Engineer: How does a small protein grip a site that mixes exposed strand backbone, greasy side chains and charged helix residues? That is the problem posed by this methylenetetrahydrofolate reductase from a Planctomycetota bacterium.

The target sequence is: MFDPEALLRFLDEIGEIPIPVIAGIWPLASFRNATFLKNEVPGVVIPDAIMQRMEAAKTREDQLKTGIEIARESVERVRERVAGIQVSAPFGKVEIALGVIEG

The starting minibinder is: GVSIFVFFDKKDVERFLREVVGFSNLTVGELAEDLYLVAQLRVGNRTVYASTEEEFEALLRELEAEGDPEDEDAIEALRIVLRFVRRRRRRR

Folding the sequences together gives this model.
């Protein structure tokens, strides 16, 4: 999930549901990673504003920080409307997923 | 790999354990007020879950004692998660 507002609109449209919603959170590790997901993974939608933020970060370290910040923003936006989140670990690096939860 | 699940209500994590994990004896670790973490790990052909510091410690000891080189990635991930959980627990 890269567009928390779309998820919130969807939850508003369906109303009360009998099952808990768990939102998938994918921290973007770099602009190249974001480009791959947008172009090569079916069903992935990354808003242009997110792509622009990732592209604007100059170093690989800054790109990772930006990706984690974007993921944290998504969590804060949806946490009161979902039962939980599942945070993916880009490239198997669990420290990135943990960074979304706590810096 | 490793998947990190985070829940914001104890009832939701208990439902997840009952319906998705299917184990009734996993203890749920609270990282902070209304913040619950469950790690899902792929170890060889099995999927294992842990949540408390004690559960992560026990799993890590088991895998280190077995010494299977195929588990090296899971062991490294467990060490990282355990350090994170210990750090959060000590910030009370």
């Amino acid at each position: 999930m890269f567009d928390p507002e779309a998820l919130l609109r969807f939850l508003d449209e369906i109303g009360e549901i009998p099952i808990p919603v768990i939102a998938g959170i994918w921290p973007l590790a770099s602009f190249r990673n974001a480009t791959f997901l947008k172009n090569e993974v079916p069903g992935v939608v990354i808003p242009d504003a997110i792509m622009q933020r990732m592209e604007a970060a100059k170093t690989r370290e800054d790109q990772l920080k930006t990706g984690i910040e974007i993921a944290r923003e998504s969590v804060e936006r949806v946490r009161e409307r979902v039962a939980g989140i599942q945070v993916s670990a880009p490239f198997g690096k669990v420290e990135i997923a943990l960074g979304v939860i706590e810096g | 790999g490793v998947s990190i699940f985070v829940f914001f209500d104890k009832k939701d994590v208990e439902r997840f354990l009952r319906e998705v994990v299917g184990f009734s004896n996993l203890t749920v670790g609270e990282l902070a007020e209304d913040l619950y973490l469950v790690a899902q790990l792929r170890v060889g052909n099995r999927t294992v879950y842990a949540s408390t510091e004690e559960e992560f410690e026990a799993l890590l000891r088991e895998l280190e004692a077995e010494g299977d080189p195929e588990d090296e990635d899971a062991i490294e991930a467990l060490r990282i998660v355990l350090r994170f959980v210990r750090r959060r627990r000590r910030r009370r």

Analyst: Every structure and every verdict on binding here comes from prediction, not measurement. The binder's first strand pairs with the target's, Ile4 hydrogen bonding to target Val87 and Val6 to target Ile85. Its third helix lays Ile80, Val81 and Phe84 against the target helix running from Val94 to Ile101. Swaps always refer to the binder, and each trial is compared with the reference, the best design so far.

Engineer: What does Ile4Leu/Phe5Tyr/Glu33Pro do to the starting design?

Analyst: The modelled interaction gets weaker. Leu4 keeps its backbone pairing and reaches target Ala97, while Tyr5 adds a hydrogen bond to target Gln86 and touches target Ile22. However, binder Val2 leaves target Val94. Pro33 sits in a loop without target contact, so the cause is unclear.

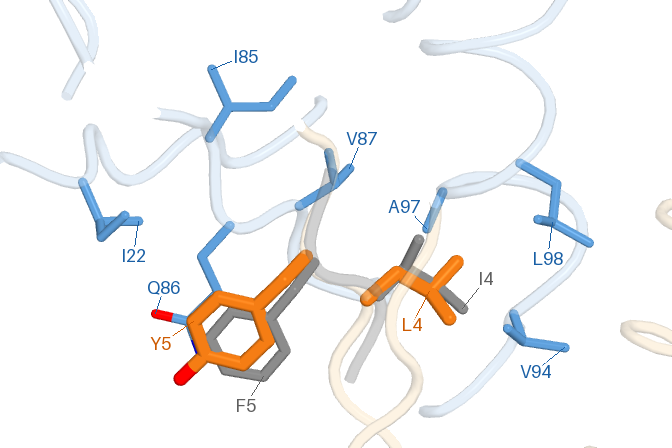
Ile4Leu/Phe5Tyr near target Ile22, Gln86, Val87 and Ala97, with old side chains gray, new ones orange and target residues blue. In every panel, a dashed line is a polar contact in that particular model; the text follows the consensus of the predictions, so the two can differ.

Engineer: And Phe7His/Ala77Glu/Phe84Leu?

Analyst: It ranks far lower, with no reliable placement on the target. In the reference, Phe7 covers target Ile22 and Gly84, and Phe84 spans target Leu98, Ile101 and Glu102. Giving up both phenyl rings while putting a charge near target Val94 plausibly spoils the nonpolar fit.

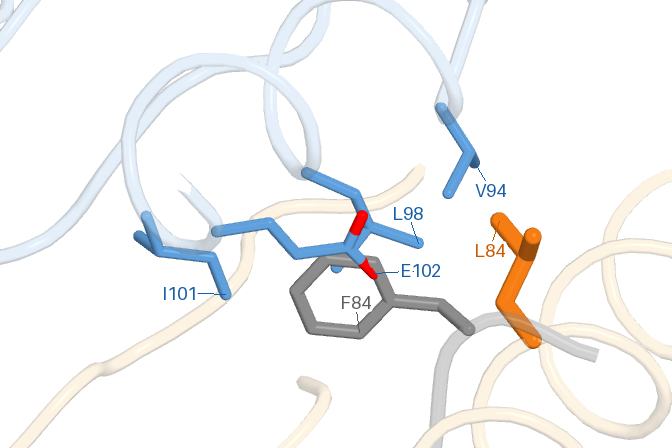
Phe84Leu beside target Leu98, Ile101 and Glu102.

Engineer: How does Phe8Tyr/Ile80Lys/Val81Ala/Phe84Met fare?

Analyst: The modelled interface deteriorates sharply, and no dependable arrangement emerges. Phe8 ordinarily rests on target Arg79, Gly84 and Ile85, while Ile80 and Val81 meet target Val94. I suspect the third helix, whose nonpolar face becomes smaller and charged, but the swaps cannot be separated.

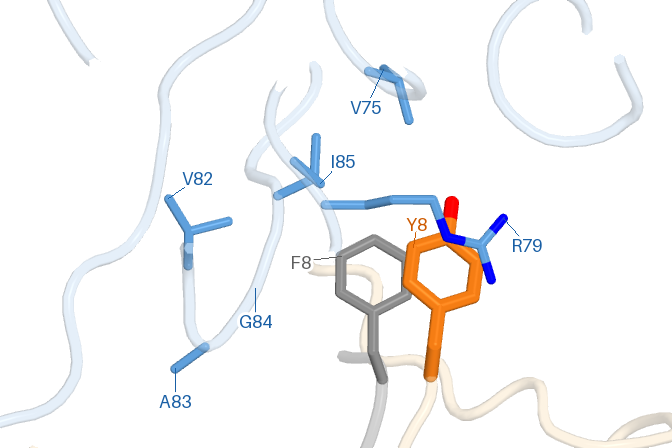
Phe8Tyr near target Arg79, Gly84 and Ile85.

Engineer: What about Val2Ala/Phe7Val/Arg15Tyr/Phe16Tyr?

Analyst: That ranks much lower, and the binder shifts. Val7 now pairs with the backbone of target Ile22 and Gly24. Ala2 and Ile80 lose target Val94, and in the first helix Tyr15 and Tyr16 lose target Pro20 and Ile22. These side chains may help determine which strand the binder pairs with.

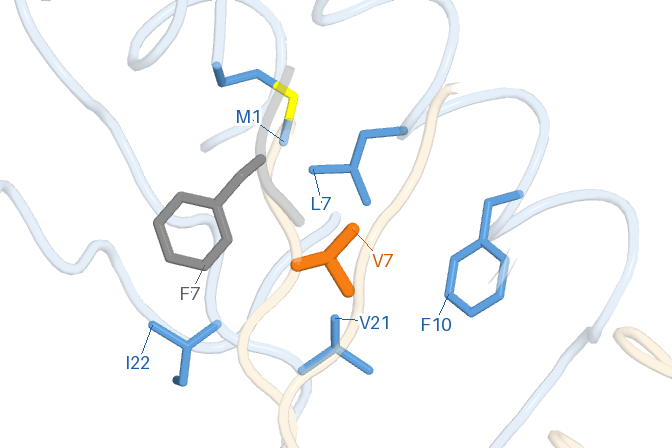
Phe7Val near target Leu7 and Ile22, with the old binder overlaid on the new pose.

Engineer: Where does Ile4Leu/Val6Ala/Phe8Glu land?

Analyst: Below the reference, in a different pose. Leu4 and Ala6 abandon target Val87 and Ile85 to pair with the stretch around target Ile22, and Glu8 hydrogen bonds to backbone near the target's amino terminus. Backbone pairing is rather indiscriminate, so losing nonpolar bulk at positions 6 and 8 may free the strand to settle elsewhere.

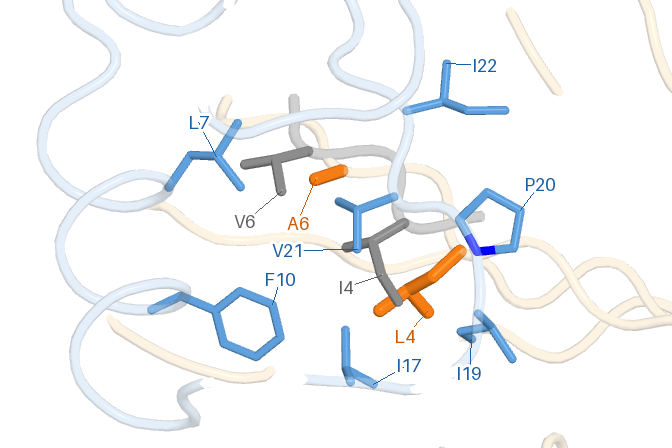
Ile4Leu/Val6Ala near target Leu7, Phe10, Val21 and Ile22, with the old binder superimposed on the new pose.

Engineer: What follows from Phe5Gln/Leu35Tyr/Ile80His?

Analyst: A weaker modelled interaction. Gln5 still touches target Gln86, and Tyr35, in a loop, gains packing and a hydrogen bond to the backbone of target Ile101. His80 keeps target Val94 but loses target Glu95. Replacing nonpolar groups with polar ones may cost more than the new bond returns.

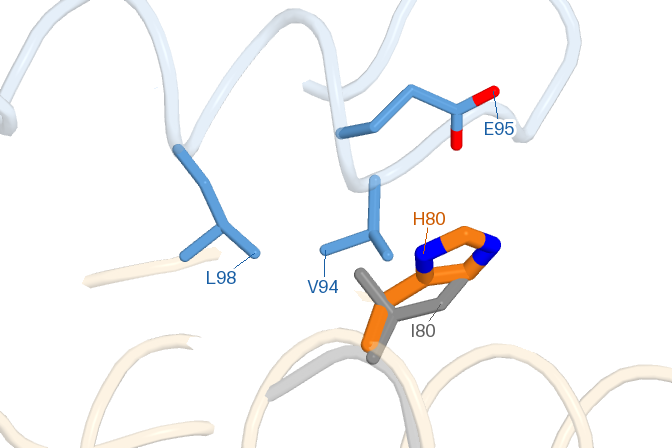
Ile80His beside target Val94, Glu95 and Leu98.

Engineer: And with Phe7Leu/Arg15Tyr/Ala77Phe?

Analyst: The design ranks lower. Leu7 holds target Ile22 but not Gly84, and Tyr15 stays on target Pro20. Phe77 settles on target Val94 while binder Val2 and Ile4 lose it, suggesting that the ring crowds out the strand.

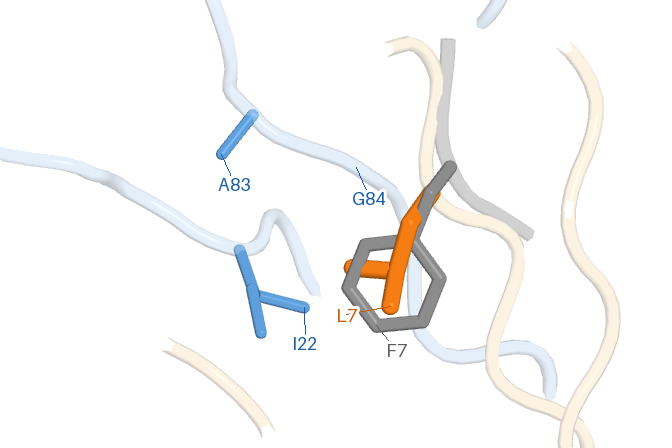
Phe7Leu near target Ile22, Ala83 and Gly84.

Engineer: What happens with Ser3Tyr/Ile80Val/Arg87Gln?

Analyst: It ranks far lower and finds no convincing pose. Ser3 only grazes target Gln86 and Val87 in the reference, as Arg87 does target Glu102. A bulky ring on the pairing strand, shorter reach toward target Val94 or the lost positive charge could each contribute.

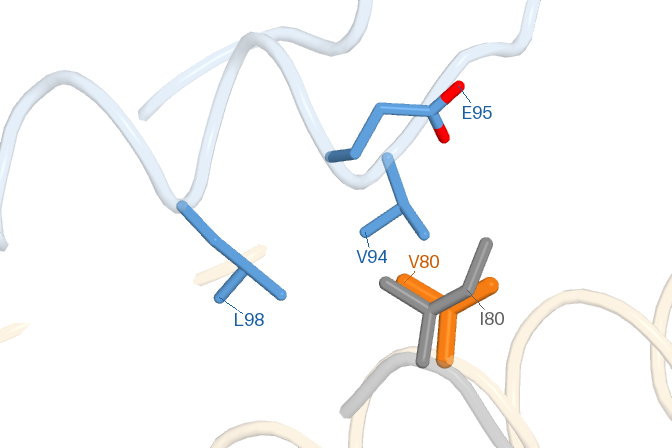
Ile80Val beside target Val94, Glu95 and Leu98.

Engineer: How about Val13Ala/Thr27Ala/Arg42Glu?

Analyst: The modelled interface improves, and this becomes the reference. These positions, in the first helix, a loop and the second strand, make no lasting target contact before or after. Binder Ser3 now leans on target Gln86, but that hardly explains the gain. An indirect effect on the fold or overall charge is possible.

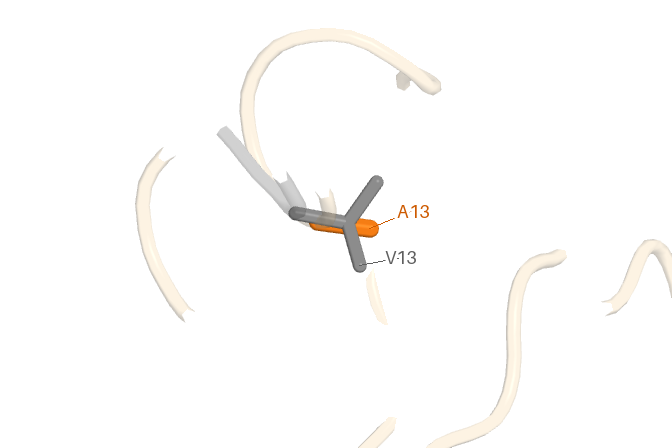
Val13Ala, with no target residue close enough to draw.

Engineer: On that new reference, what does Asp12Leu/Arg15Ile/Phe84Gln/Arg88Ser do?

Analyst: The modelled interaction gets much weaker. Leu12 stays on target Ala83, but Ile15 loses target Pro20. Gln84 and Ser88 both hydrogen bond to target Glu102, yet neither retains its predecessor's contact with target Ile101. The binder's strand also loses packing on target Leu98, Ile85 and Gly84. Exposed hydrogen bonds compete with water and probably cannot replace that cover.

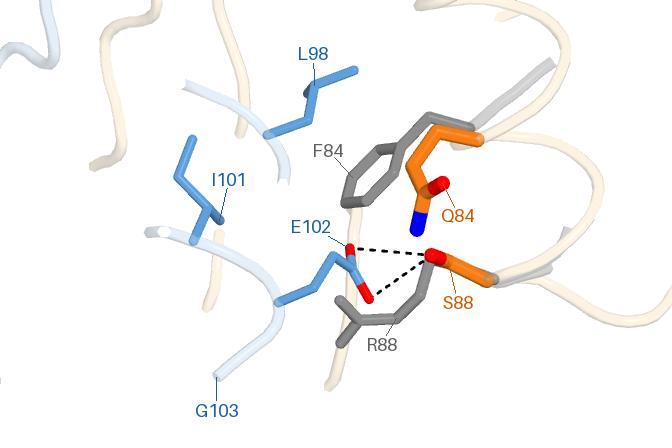
Phe84Gln/Arg88Ser near target Leu98, Ile101 and Glu102.

Engineer: What comes of Val6Glu/Phe8Tyr/Ala77Glu?

Analyst: The modelled interface deteriorates. Glu6 preserves the backbone pairing but puts a carboxylate against target Ile85 and Ile101, and Glu77 puts another against target Val94. Shielding charges from water with nonpolar neighbours is generally costly, a likely reason here. Tyr8 also trades target Ile85 for Ala83.

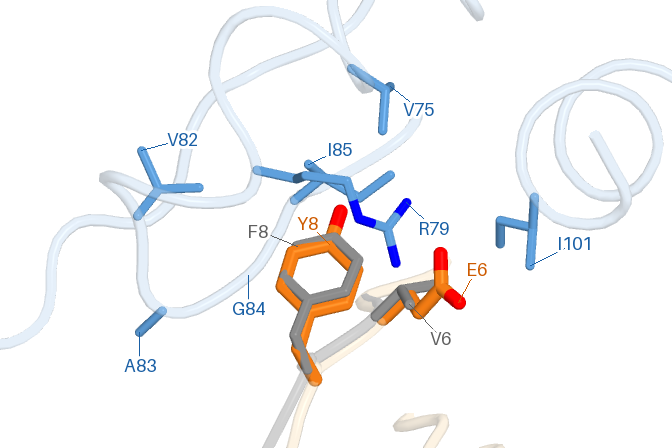
Val6Glu/Phe8Tyr near target Arg79, Ala83, Ile85 and Ile101.

Engineer: And Leu35Arg/Val38Ile/Thr47Arg/Asp73Glu?

Analyst: It ranks higher, so all four swaps carry forward. Where Leu35 had no lasting contact, Arg35 reaches from its loop to form a salt bridge with target Glu76, despite the like charge of target Arg79 nearby. The others make no steady target contact. The bridge is the visible candidate, though nothing isolates it.

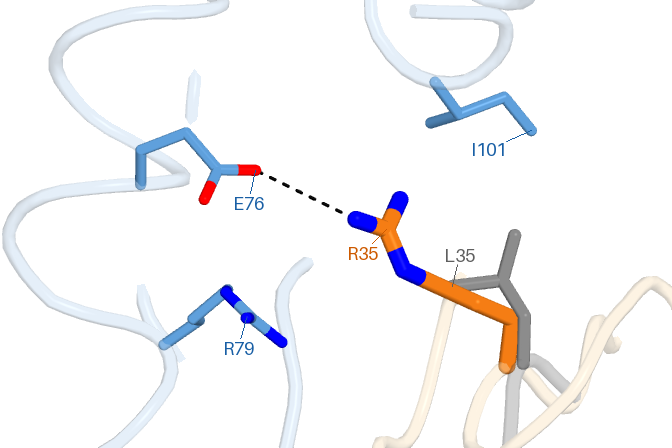
Leu35Arg near target Glu76, Arg79 and Ile101.

Engineer: How does Ile4Tyr/Phe5Leu/Phe7Lys/Arg15Val compare?

Analyst: It ranks far lower, without a trustworthy pose. In the reference, Ile4 fits against target Val94 and Leu98, Phe5 and Phe7 share target Ile22, and Arg15 lies on target Pro20. Tyrosine may be too large for the first spot, while lysine brings charge to the nonpolar patch at Ile22.

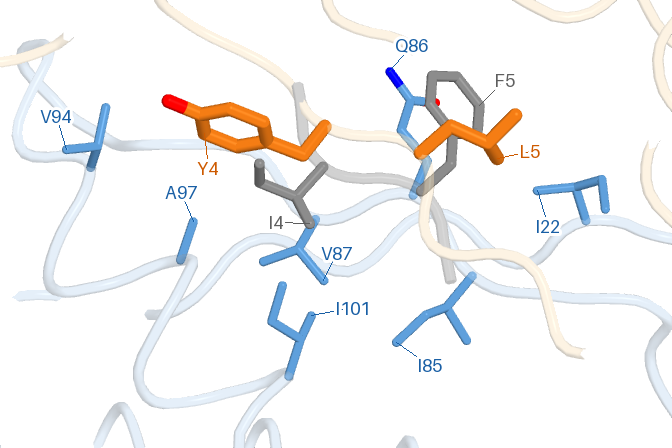
Ile4Tyr/Phe5Leu near target Ile22, Gln86, Val87 and Val94.

Engineer: What about Ser3Asn/Phe5Tyr/Phe8Tyr?

Analyst: The ranking is essentially unchanged, and the reference stays. Asn3 hydrogen bonds to target Ser88, where Ser3 bonded to target Gln86, and Tyr5 picks up Gln86. Binder Val2 gains backbone pairing with target Ala89. Against that, Tyr8 loses target Ile85 and the Arg35 bridge disappears. Gains and losses may cancel, and Tyr8 alone seems unlikely to explain the earlier declines.

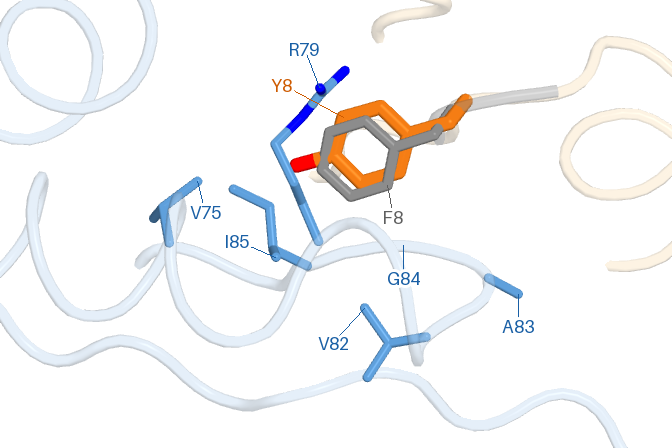
Phe8Tyr beside target Arg79, Ala83, Gly84 and Ile85.

Engineer: What is the result of Asn25Asp/Asp34Gly/Arg88Leu?

Analyst: The modelled interaction gets stronger, making this the reference. Leu88 packs against target Glu102, replacing Arg88's hydrogen bond to its backbone, and binder Arg91 gains a salt bridge to the same glutamate. In the loops, Gly34 just brushes target Arg79 and Asp25 makes no lasting contact. The helix end may now divide packing and charge pairing more effectively, though the loop swaps could also matter.

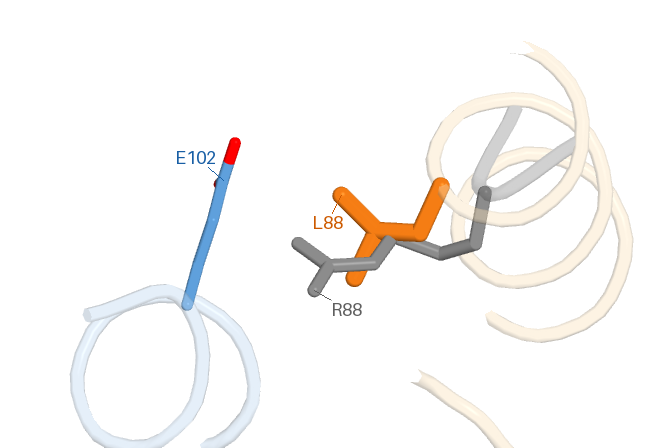
Arg88Leu beside target Glu102.

Engineer: And Leu41Ile/Val48Tyr/Val81Ile?

Analyst: It ranks about level and is not carried forward. Ile41, on the second strand, keeps target Phe91, which binder Val43 now also touches. Ile81 meets target Val94 instead of Leu98, and Tyr48 stays clear of the target. Similar aliphatic side chains seem tolerated at 41 and 81.

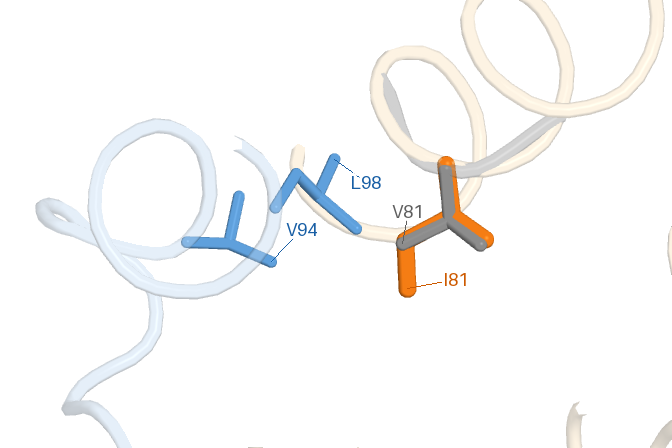
Val81Ile near target Val94 and Leu98.

Engineer: What does Phe16Leu/Glu42Arg/Ala74Phe/Arg91Gln give?

Analyst: The modelled interface deteriorates. Leu16 no longer reaches target Ile22, and binder Phe5 loses it too. Phe74 lacks alanine's contact with target Phe91, Arg42 loses even a glancing touch there, and neutral Gln91 gives up the bridge to target Glu102. Any of these losses could matter.

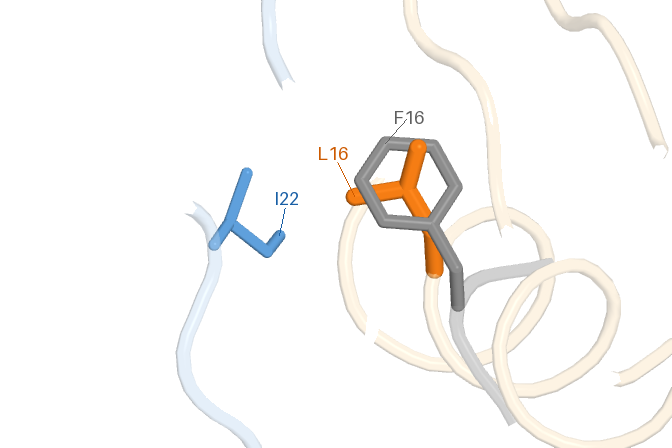
Phe16Leu beside target Ile22.

Engineer: How does Ser3Asn/Ile4Leu/Phe5Tyr do?

Analyst: It ties with the reference, which remains in place. Asn3 drops serine's hydrogen bonds to target Gln86 and Ser88, Leu4 extends its packing to target Ala97 and Ile101, and Tyr5 keeps phenylalanine's contacts. That casts some suspicion on Glu33Pro in the first trial, although the surrounding sequence differs.

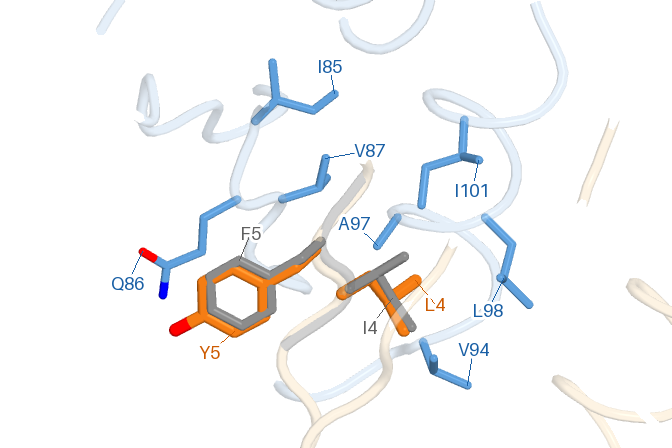
Ile4Leu/Phe5Tyr near target Gln86, Ala97, Leu98 and Ile101.

Engineer: And Phe7Tyr/Leu41Met/Ile80Val/Leu88Phe?

Analyst: The modelled interaction gets weaker. Tyr7, Val80 and Phe88 retain their partners, but Met41 loses target Phe91, and binder Phe5 and Phe16 both leave target Ile22. The added hydroxyl at position 7 may disturb that aromatic cluster, though it is not tested alone.

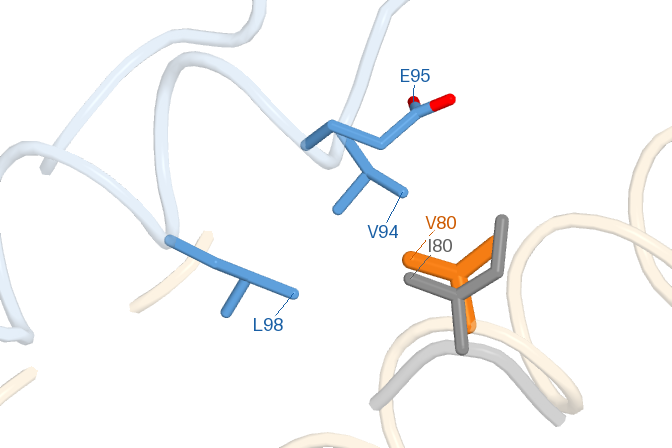
Ile80Val near target Val94, Glu95 and Leu98.

Engineer: Which design comes out best overall?

Analyst: The one combining Val13Ala/Thr27Ala/Arg42Glu, Leu35Arg/Val38Ile/Thr47Arg/Asp73Glu and Asn25Asp/Asp34Gly/Arg88Leu. It ranks far above the start, with a confidently predicted interface.

Its sequence is: GVSIFVFFDKKDAERFLREVVGFSDLAVGELAEGRYLIAQLEVGNRRVYASTEEEFEALLRELEAEGDPEDEEAIEALRIVLRFVRRLRRRR

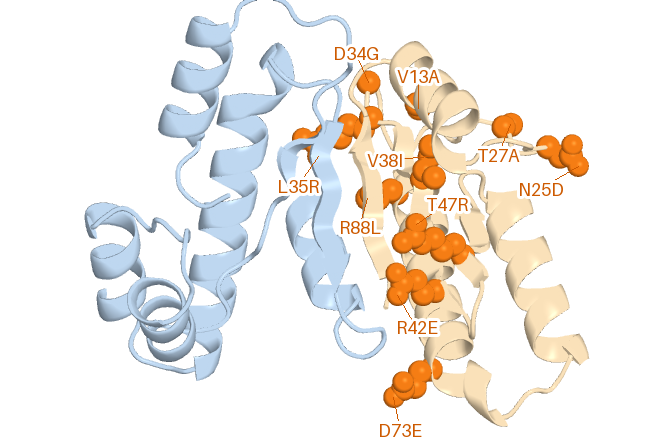
The whole final complex, with the target pale blue, the binder pale orange and side chains that differ from the start as orange spheres.

Engineer: So what does this target want from a binder?

Analyst: The predictions favor a strand whose Val2, Ile4, Val6 and Phe8 pair with the backbone of target Ala89, Val87, Ile85 and Ala83, surrounded by nonpolar side chains. Binder Phe5, Phe7 and Phe16 cover target Ile22, with Arg15 on target Pro20. Ile80, Val81 and Phe84 cover the target helix, while Leu41 and the small Ala74 and Ala77 accommodate target Phe91. Charge belongs at the rim: Arg35 toward target Glu76, and Arg87 and Arg91, alongside Leu88, toward target Glu102.

Leucine at 4, tyrosine at 5 or 8, and isoleucine at 41 or 81 can be tolerated. Avoid charge at 6, 7, 77 or 80, bulky rings at 74 or 77, and replacing Phe7, Arg15, Phe16, Ile80 or Phe84. Because the swaps come in groups, these preferences are inferences, but the pattern in the predictions is to preserve the nonpolar centre and make changes around it.